# Reading a minibinder's interface with an AraC/XylS-type domain

An isoleucine juts from a helix of the target, an HTH araC/xylS-type domain-containing protein from Gammaproteobacteria, and a 92-residue minibinder closes around it. All structures and binding effects here are model predictions, so experiments might show something different.

Target sequence: MGRLPISLASEILNMHVRTIQRRLEQEGVVYKTLIEEMVLEQVLELLKQPDLSITQVGAKMGYSDSSHFTRAFKRQMNMTPRQYRKENLES

Starting binder: SRERRRNRRELRRELREILKPFLEAEAYALPNEDFDRLVDEFVKDPGVRARFRKAYRAFREAVEAGELSLSEARDLAENFALIIVLAHRLER

The predicted pose of the binder on its target:
């Protein structure tokens, strides 16, 4: 899972977590959205690999089971990973 | 809005650019010199650059010592990429 430990960000940036979040919100960027975008980008790249099963993609992304992965993906993309692959996979 | 949609497209482009070398690296761990170049490209603050280097060296040492599972190494690599994007956007 691409969850960012905010404490590492705080240490490297020398900023309190609340300050980081506030600065991003002022620019219209929510810290959670940034993490979600990066995770989604990685999932979409893995889905382009037709020899990886949907379960394998979920496992590579750190999901404990494929139903959690499928629900999370569907929430973001309004379709399942299987549907996305079928509609968007290039041969 | 148009500005919000442009910001999201720009963010995705930056994420893809920064993340790609990590995903192509063995054990998701860029060599130190490649990581430093990546940080220098996106981050200008010398203090932030120095803290990136210090934290990344500790990560590389753990990978080389076999102290991290492949899953753990990937999580940390992804976290470094995210923090680089974050640092880059906070500077503009």
């Amino acid at each position: 899972m691409g969850r960012l430990p905010i404490s590492l960000a705080s240490e490297i940036l020398n900023m309190h977590v609340r300050t980081i979040q506030r600065r991003l919100e002022q620019e219209g960027v929510v810290y959670k959205t940034l993490i979600e975008e990066m995770v989604l980008e990685q999932v979409l790249e893995l889905l382009k690999q037709p020899d990886l099963s949907i379960t394998q993609v979920g496992a590579k992304m750190g999901y404990s089971d494929s139903s959690h992965f499928t629900r999370a993906f569907k929430r973001q993309m309004n379709m399942t990973p299987r549907q996305y692959r079928k509609e968007n996979l290039e041969s | 809005s148009r500005e919000r949609r442009r910001n999201r497209r720009e963010l995705r482009r930056e994420l893809r650019e920064i993340l790609k070398p990590f995903l192509e690296a063995e054990a998701y761990a860029l060599p130190n010199e490649d990581f430093d170049r990546l940080v220098d490209e996106f981050v200008k603050d010398p203090g932030v650059r120095a803290r990136f280097r210090k934290a990344y060296r500790a990560f590389r040492e753990a990978v080389e010592a076999g102290e991290l599972s492949l899953s753990e190494a990937r999580d940390l690599a992804e976290n470094f990429a995210l923090i680089i994007v974050l640092a880059h956007r906070l500077e503009r």

That isoleucine, target Ile12, meets binder helices 3 and 4. Helix 1 lies across target Leu34 and Met38, pairing its arginines with target Glu37 and Glu41. Every mutation is made in the working design, the best binder so far.

## 1. R51V and R92K

Binder Arg51, in helix 3, rests on target Ile12 and hydrogen-bonds to the backbone there and at Glu11. Binder Arg92, at the tail, grazes target Glu27. Are R51V and R92K a help, a hindrance, or neither? A predicted hindrance. No reliable pose emerges, and the blame cannot be divided.

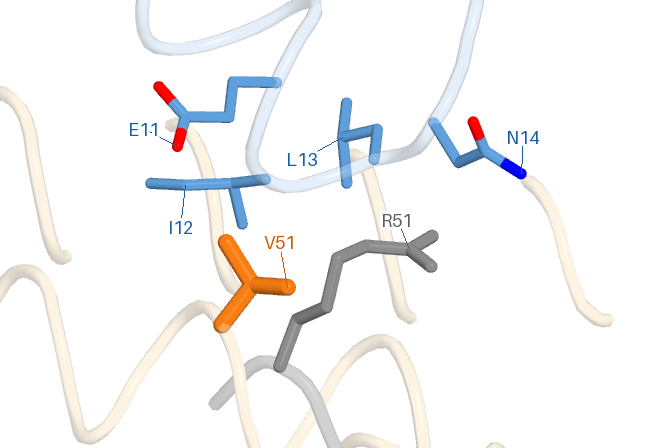
R51V beside target Glu11 and Ile12, with the old side chain gray, the new one orange and target residues blue. The close-ups each come from a single predicted structure, whose polar contacts are dashed; a bond that most other predictions lack is treated as absent in the text.

## 2. R51W

Can you tell whether R51W, replacing the same backbone-bonding arginine, improves affinity? No, predicted affinity drops sharply. The binder cannot be placed with confidence; presumably a bulky indole cannot reproduce arginine's hydrogen bonds.

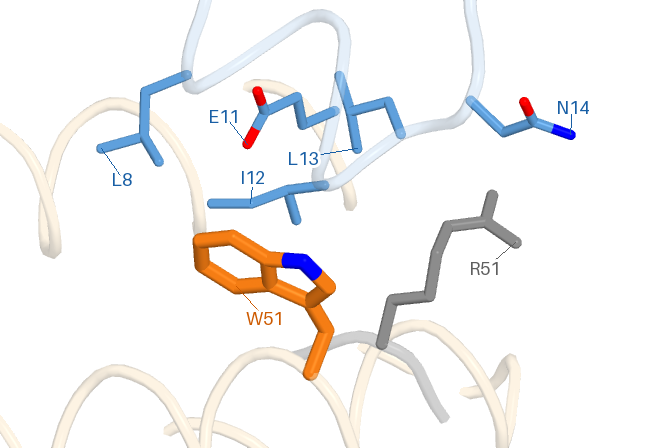
R51W beside target Leu8, Glu11 and Ile12.

## 3. R74K

Binder Arg74, in helix 4, brushes target Gln42 and Leu46. Does R74K weaken binding? No, modelled binding is about unchanged. Lysine meets target Met61 as the pose shifts, while helix 1 loses some packing, possibly an even trade.

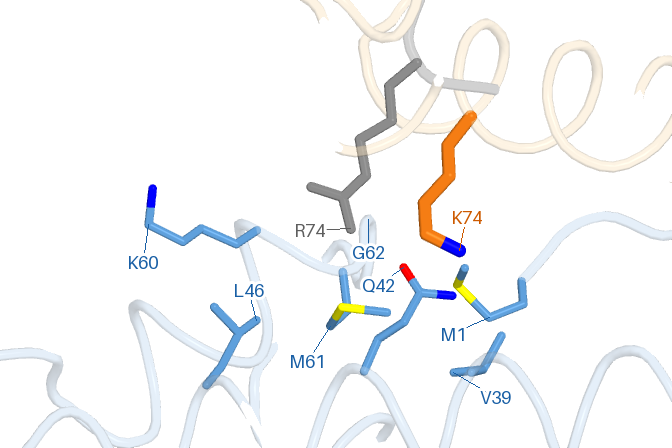
R74K near target Gln42, Leu46 and Met61.

## 4. V48I and F52I

In binder helix 3, Val48 skims target Ile12 and Leu13, and Phe52 presses on target Ile12. What is your verdict on V48I with F52I? Neither help nor hindrance is predicted. Both isoleucines keep those contacts, suggesting that position 52 can manage without a ring.

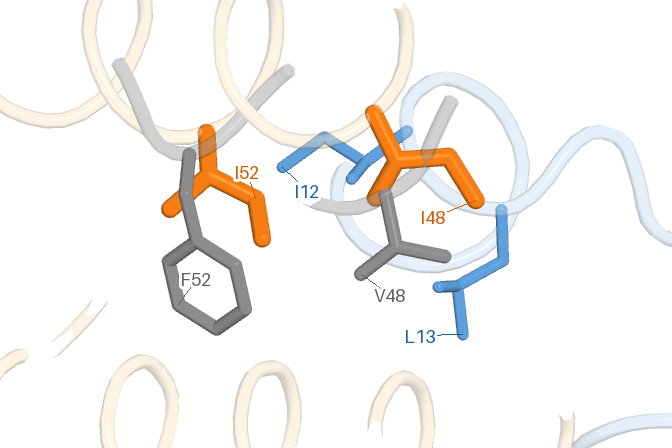
V48I and F52I beside target Ile12 and Leu13.

## 5. L11I and F52L

Binder Leu11, in helix 1, lies against target Leu34 and Glu37, while binder Phe52 covers target Ile12. Do L11I and F52L improve affinity? No, computed affinity is steady. In a shifted pose, binder Ile11 touches target Glu27 and Leu34, and binder Leu52 still covers target Ile12, apparently well enough.

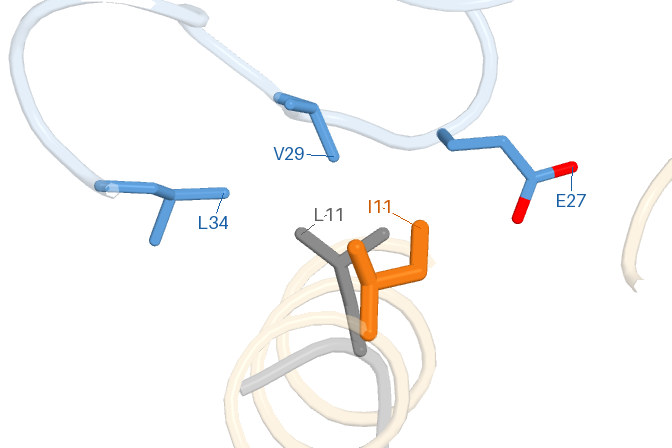
L11I near target Glu27, Val29 and Leu34, with the old binder laid onto the new pose.

## 6. R51F

R51F removes the arginine bonded to the backbone of target Glu11 and Ile12. Does it make a weaker binder? Yes, the prediction is weaker, with no dependable pose. Like valine and tryptophan, phenylalanine probably cannot replace arginine's polar reach. The starting binder remains the working design.

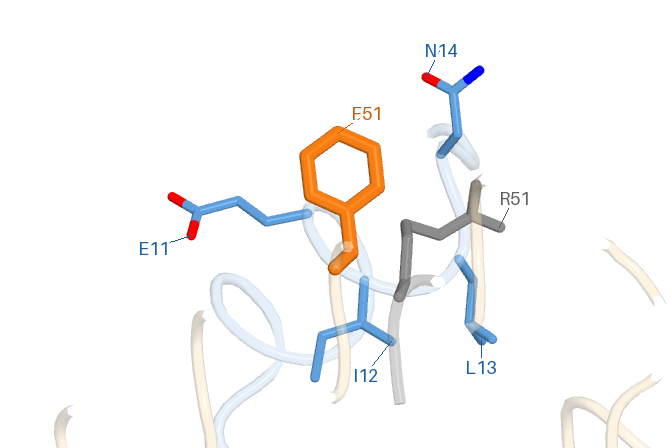
R51F beside target Glu11, Ile12 and Leu13.

## 7. Y28F and L82Q

Binder Tyr28, in a loop, has no lasting target contact; binder Leu82, in helix 4, touches target Leu4, Leu34 and Met38. Do Y28F and L82Q help or hinder? They are predicted to help greatly, and both enter the working design.

The pose shifts, setting binder Phe28 on target Met61 and binder Gln82 on target Tyr31 and Ile35. Shedding the hydroxyl may let the ring settle against methionine, although neither mutation is tested alone.

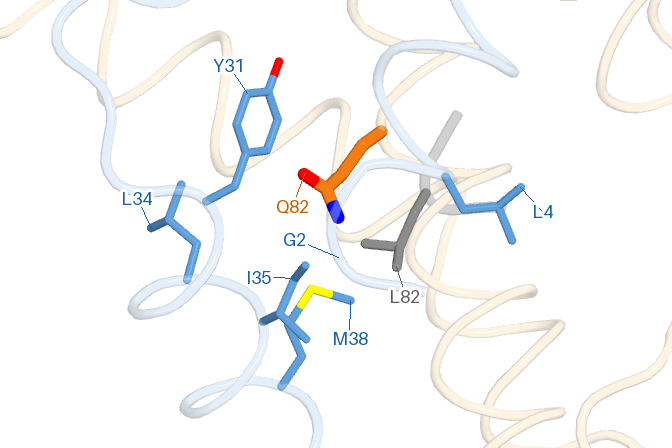
L82Q among target Leu4, Tyr31, Leu34, Ile35 and Met38.

## 8. L19R and L90F

Binder Leu19, in helix 1, sits on target Ile35 and Met38; binder Leu90, in helix 4, sits on target Met15. Would you expect L19R and L90F to improve affinity? Predicted affinity drops. The phenylalanine adds target Leu13, Ile20 and Arg23, but the arginine makes only glancing contact. Helix 1 loses packing around target Met38, which may outweigh the gain.

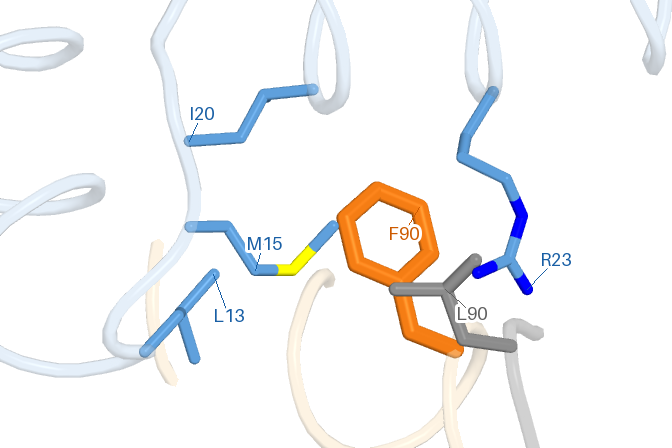
L90F among target Leu13, Met15, Ile20 and Arg23.

## 9. Q82L and L90F

Binder Gln82 lies on target Tyr31 and Ile35, and binder Leu90 on target Met15. Do Q82L and L90F weaken binding? No, modelled binding is stronger, and both carry forward. The restored leucine meets target Leu4 and Tyr31, while the phenylalanine spreads over target Leu13, Met15, Thr19 and Arg23. Either could contribute by burying more nonpolar surface.

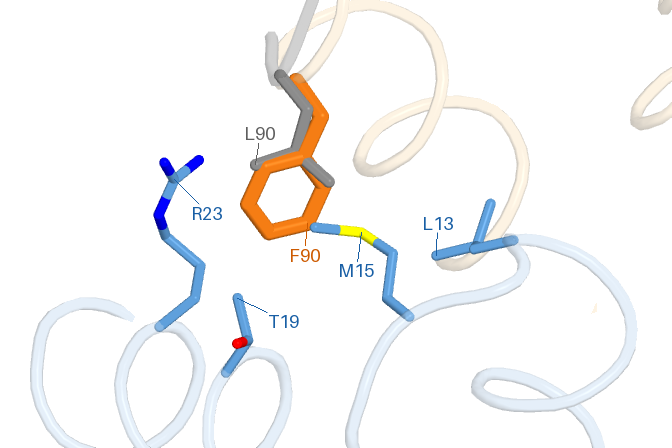
L90F among target Leu13, Met15, Thr19 and Arg23.

## 10. N79L and L82Y

Binder Asn79, in helix 4, touches target Pro5, and binder Leu82 touches target Leu4 and Tyr31. How would you judge N79L with L82Y? A hindrance, by prediction. The new leucine contacts target Pro5 and Leu8, and the tyrosine target Leu24 and Tyr31. Lost polarity or added bulk could be responsible.

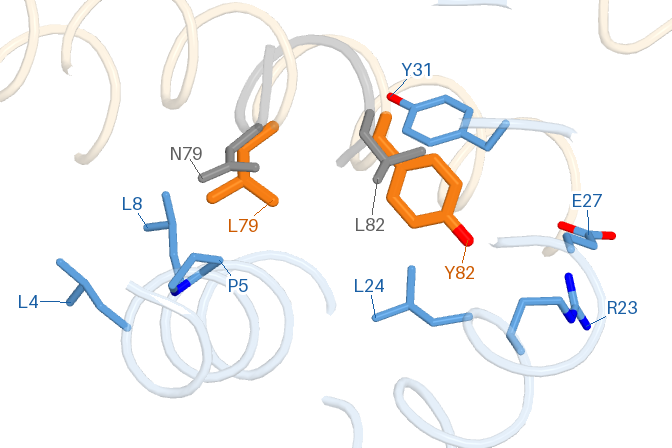
N79L and L82Y near target Pro5, Leu8, Leu24 and Tyr31.

## 11. R16H

Binder Arg16, in helix 1, leans on target Met38 and forms a salt bridge with target Glu41. Does R16H improve affinity? No, expected affinity holds steady. Histidine keeps the packing and hydrogen-bonds to the glutamate, seemingly a fair substitute.

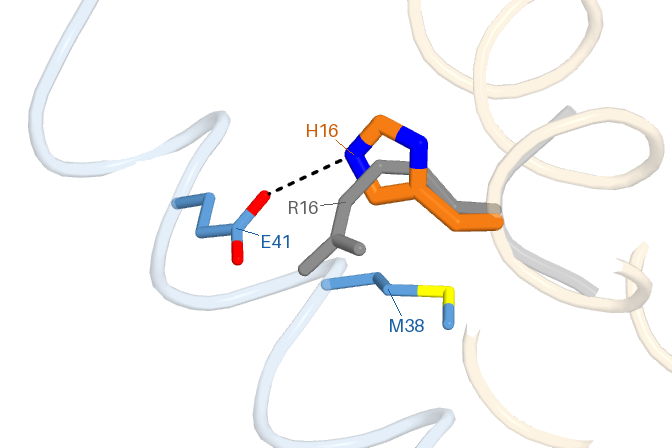
R16H beside target Met38 and Glu41.

## 12. A55Y

Binder Ala55, in helix 3, touches target Ile12. Does A55Y make the binder weaker? No, predicted binding is much the same, and alanine stays. Tyrosine adds packing on target Leu8 and Glu11 and a hydrogen bond to the latter; the contacts do not explain the lack of benefit.

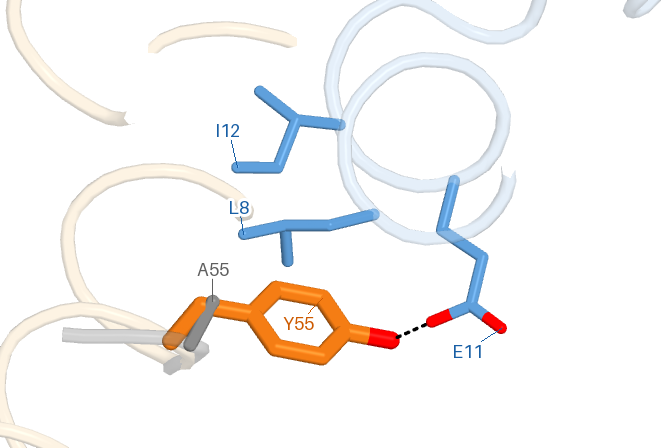
A55Y beside target Leu8, Glu11 and Ile12.

## 13. L19R

Binder Leu19 still rests on target Ile35 and Met38. Is L19R alone a help, a hindrance, or neither? A predicted help, and it joins the working design.

Arginine lies along target Met38 and hydrogen-bonds to its backbone, and in the shifted pose binder Arg12 gains a salt bridge with target Glu41. That backbone bond is absent in design 8, so the benefit probably depends on the surrounding residues and pose.

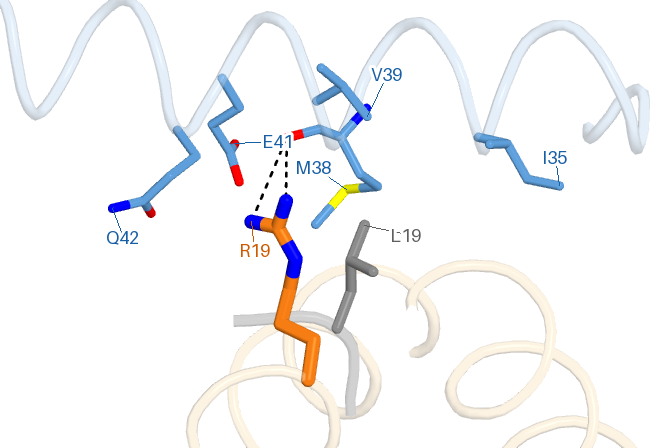
L19R near target Ile35, Met38 and Glu41.

## 14. N79V

Binder Asn79 now nestles among target Pro5, Tyr31 and Ile35, hydrogen-bonding to the proline's backbone and the tyrosine. Could N79V improve affinity? No, computed affinity falls. Valine keeps contact with target Pro5 and Ile35, but its side chain cannot hydrogen-bond, the likely cost.

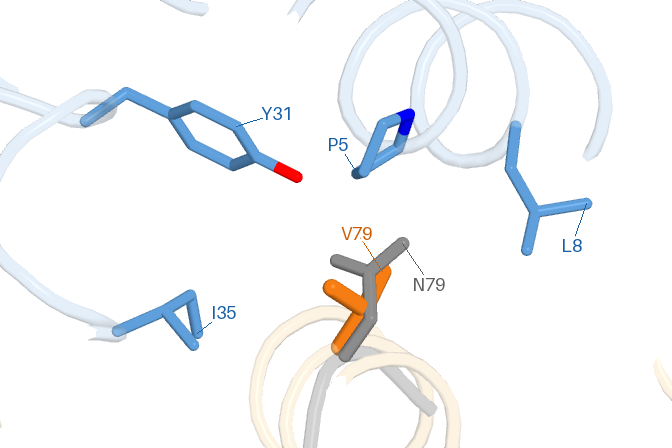
N79V among target Pro5, Tyr31 and Ile35.

## 15. L11E

Binder Leu11 now only grazes target Leu24, Glu27, Val29 and Leu34. Does L11E weaken binding? Yes, modelled binding is far weaker. The glutamate lands near target Glu27, and binder Arg12 loses its bridge to target Glu41. Repulsion between like charges probably unsettles helix 1.

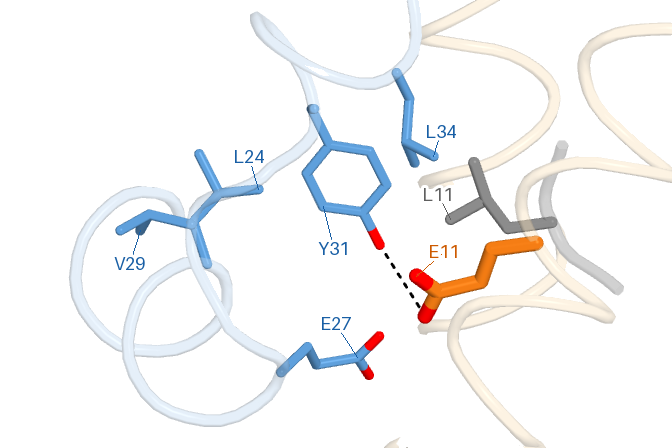
L11E near target Leu24, Glu27, Val29 and Leu34.

## 16. F28L and F90E

Binder Phe28 covers target Met61 and Gly62; binder Phe90 covers target Leu13, Met15 and Arg23. What is your verdict on F28L with F90E? A large predicted hindrance. The leucine finds no stable partner. The glutamate touches target Met15 and pairs with target Arg23, apparently too little to repay the loss of both rings.

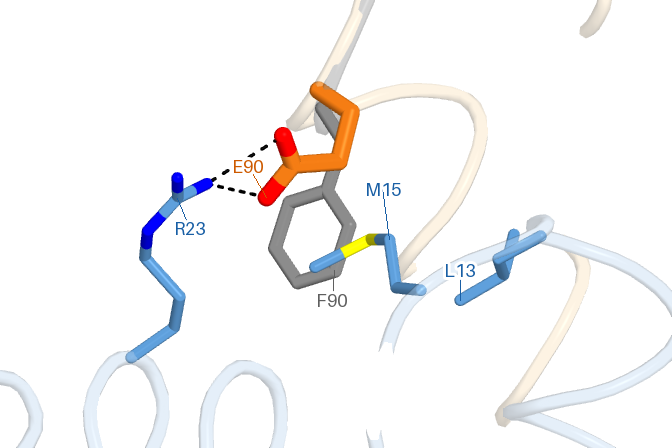
F90E beside target Leu13, Met15 and Arg23.

## 17. R19Y and I83L

Binder Arg19 bonds to the backbone of target Met38, while binder Ile83, in helix 4, fits among target Leu8, Ala9, Ile12 and Leu13. Do R19Y and I83L improve affinity? No, predicted affinity falls steeply. The pose shifts: tyrosine meets target Ile35 and Met38 without the backbone bond, and leucine trades target Leu8 and Ile12 for Leu4. Either loss could matter.

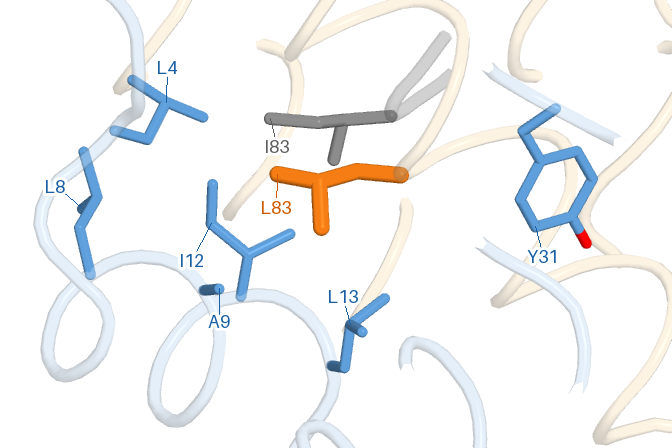
I83L among target Leu4, Leu8, Ala9, Ile12 and Leu13.

## 18. L11F and L70I

Binder Leu11 lightly brushes target Leu24, Glu27, Val29 and Leu34; binder Leu70, in helix 4, touches target Gly62. Do L11F and L70I make a weaker binder? Yes, weaker in the model. Phenylalanine presses on target Leu24, Val29 and Leu34, and isoleucine keeps the glycine contact. Binder Arg12 slips off target Leu34, but the contacts offer no clear explanation.

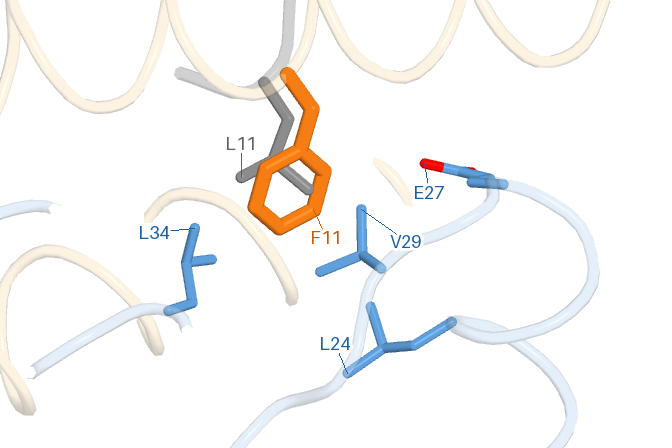
L11F near target Leu24, Val29 and Leu34.

## 19. R12K and E78K

Binder Arg12, in helix 1, lies on target Leu34 and bridges to target Glu37 and Glu41; binder Glu78, in helix 4, touches target Val39. Do R12K and E78K help or hinder? They are predicted to hinder. Binder Lys78 adds contact with target Met38 and a hydrogen bond to target Gln42, but binder Lys12 misses target Glu41, and binder Ser71 loses its backbone bond to target Gly62. Those losses may dominate.

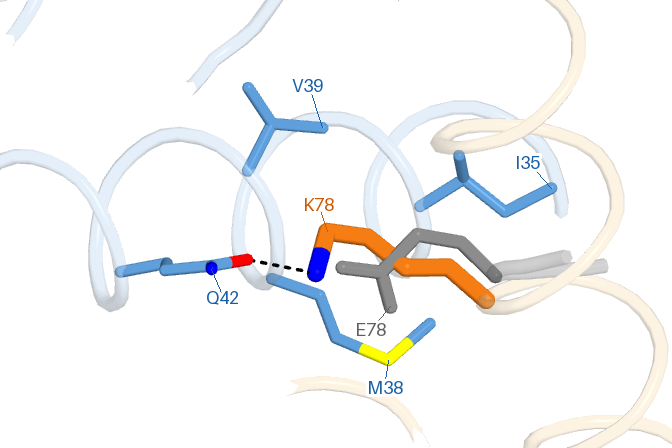
E78K near target Met38, Val39 and Gln42.

## What this target wants

Design 13 is the best overall. It carries L19R, Y28F and L90F and is predicted to bind far better than the start.

Final binder: SRERRRNRRELRRELREIRKPFLEAEAFALPNEDFDRLVDEFVKDPGVRARFRKAYRAFREAVEAGELSLSEARDLAENFALIIVLAHRFER

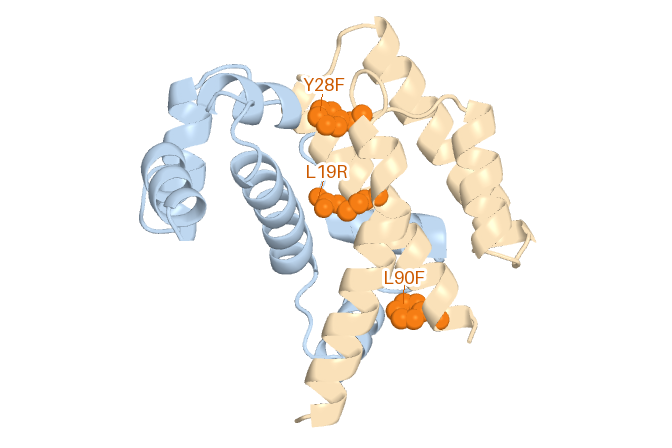
The final complex, with the target pale blue, the binder pale orange and side chains that differ from the start as orange spheres.

The predictions favor hydrophobic packing from binder Phe80, Leu82, Ile83 and Leu86, flanked by phenylalanines at 28 and 90 against target Met61 and Met15, although those rings are only tested alongside other mutations.

They also favor well-placed polar groups on the binder: Arg51, Arg19 and Asn79 bonding to the target's backbone, and Arg12 facing target Glu37 and Glu41. Binder positions 16, 48, 52, 55 and 74 tolerate the substitutions tried.

They disfavor hydrophobic replacements at binder positions 51 and 79, and an acid at binder position 11 beside target Glu27. Extra contacts alone do not ensure better predicted binding.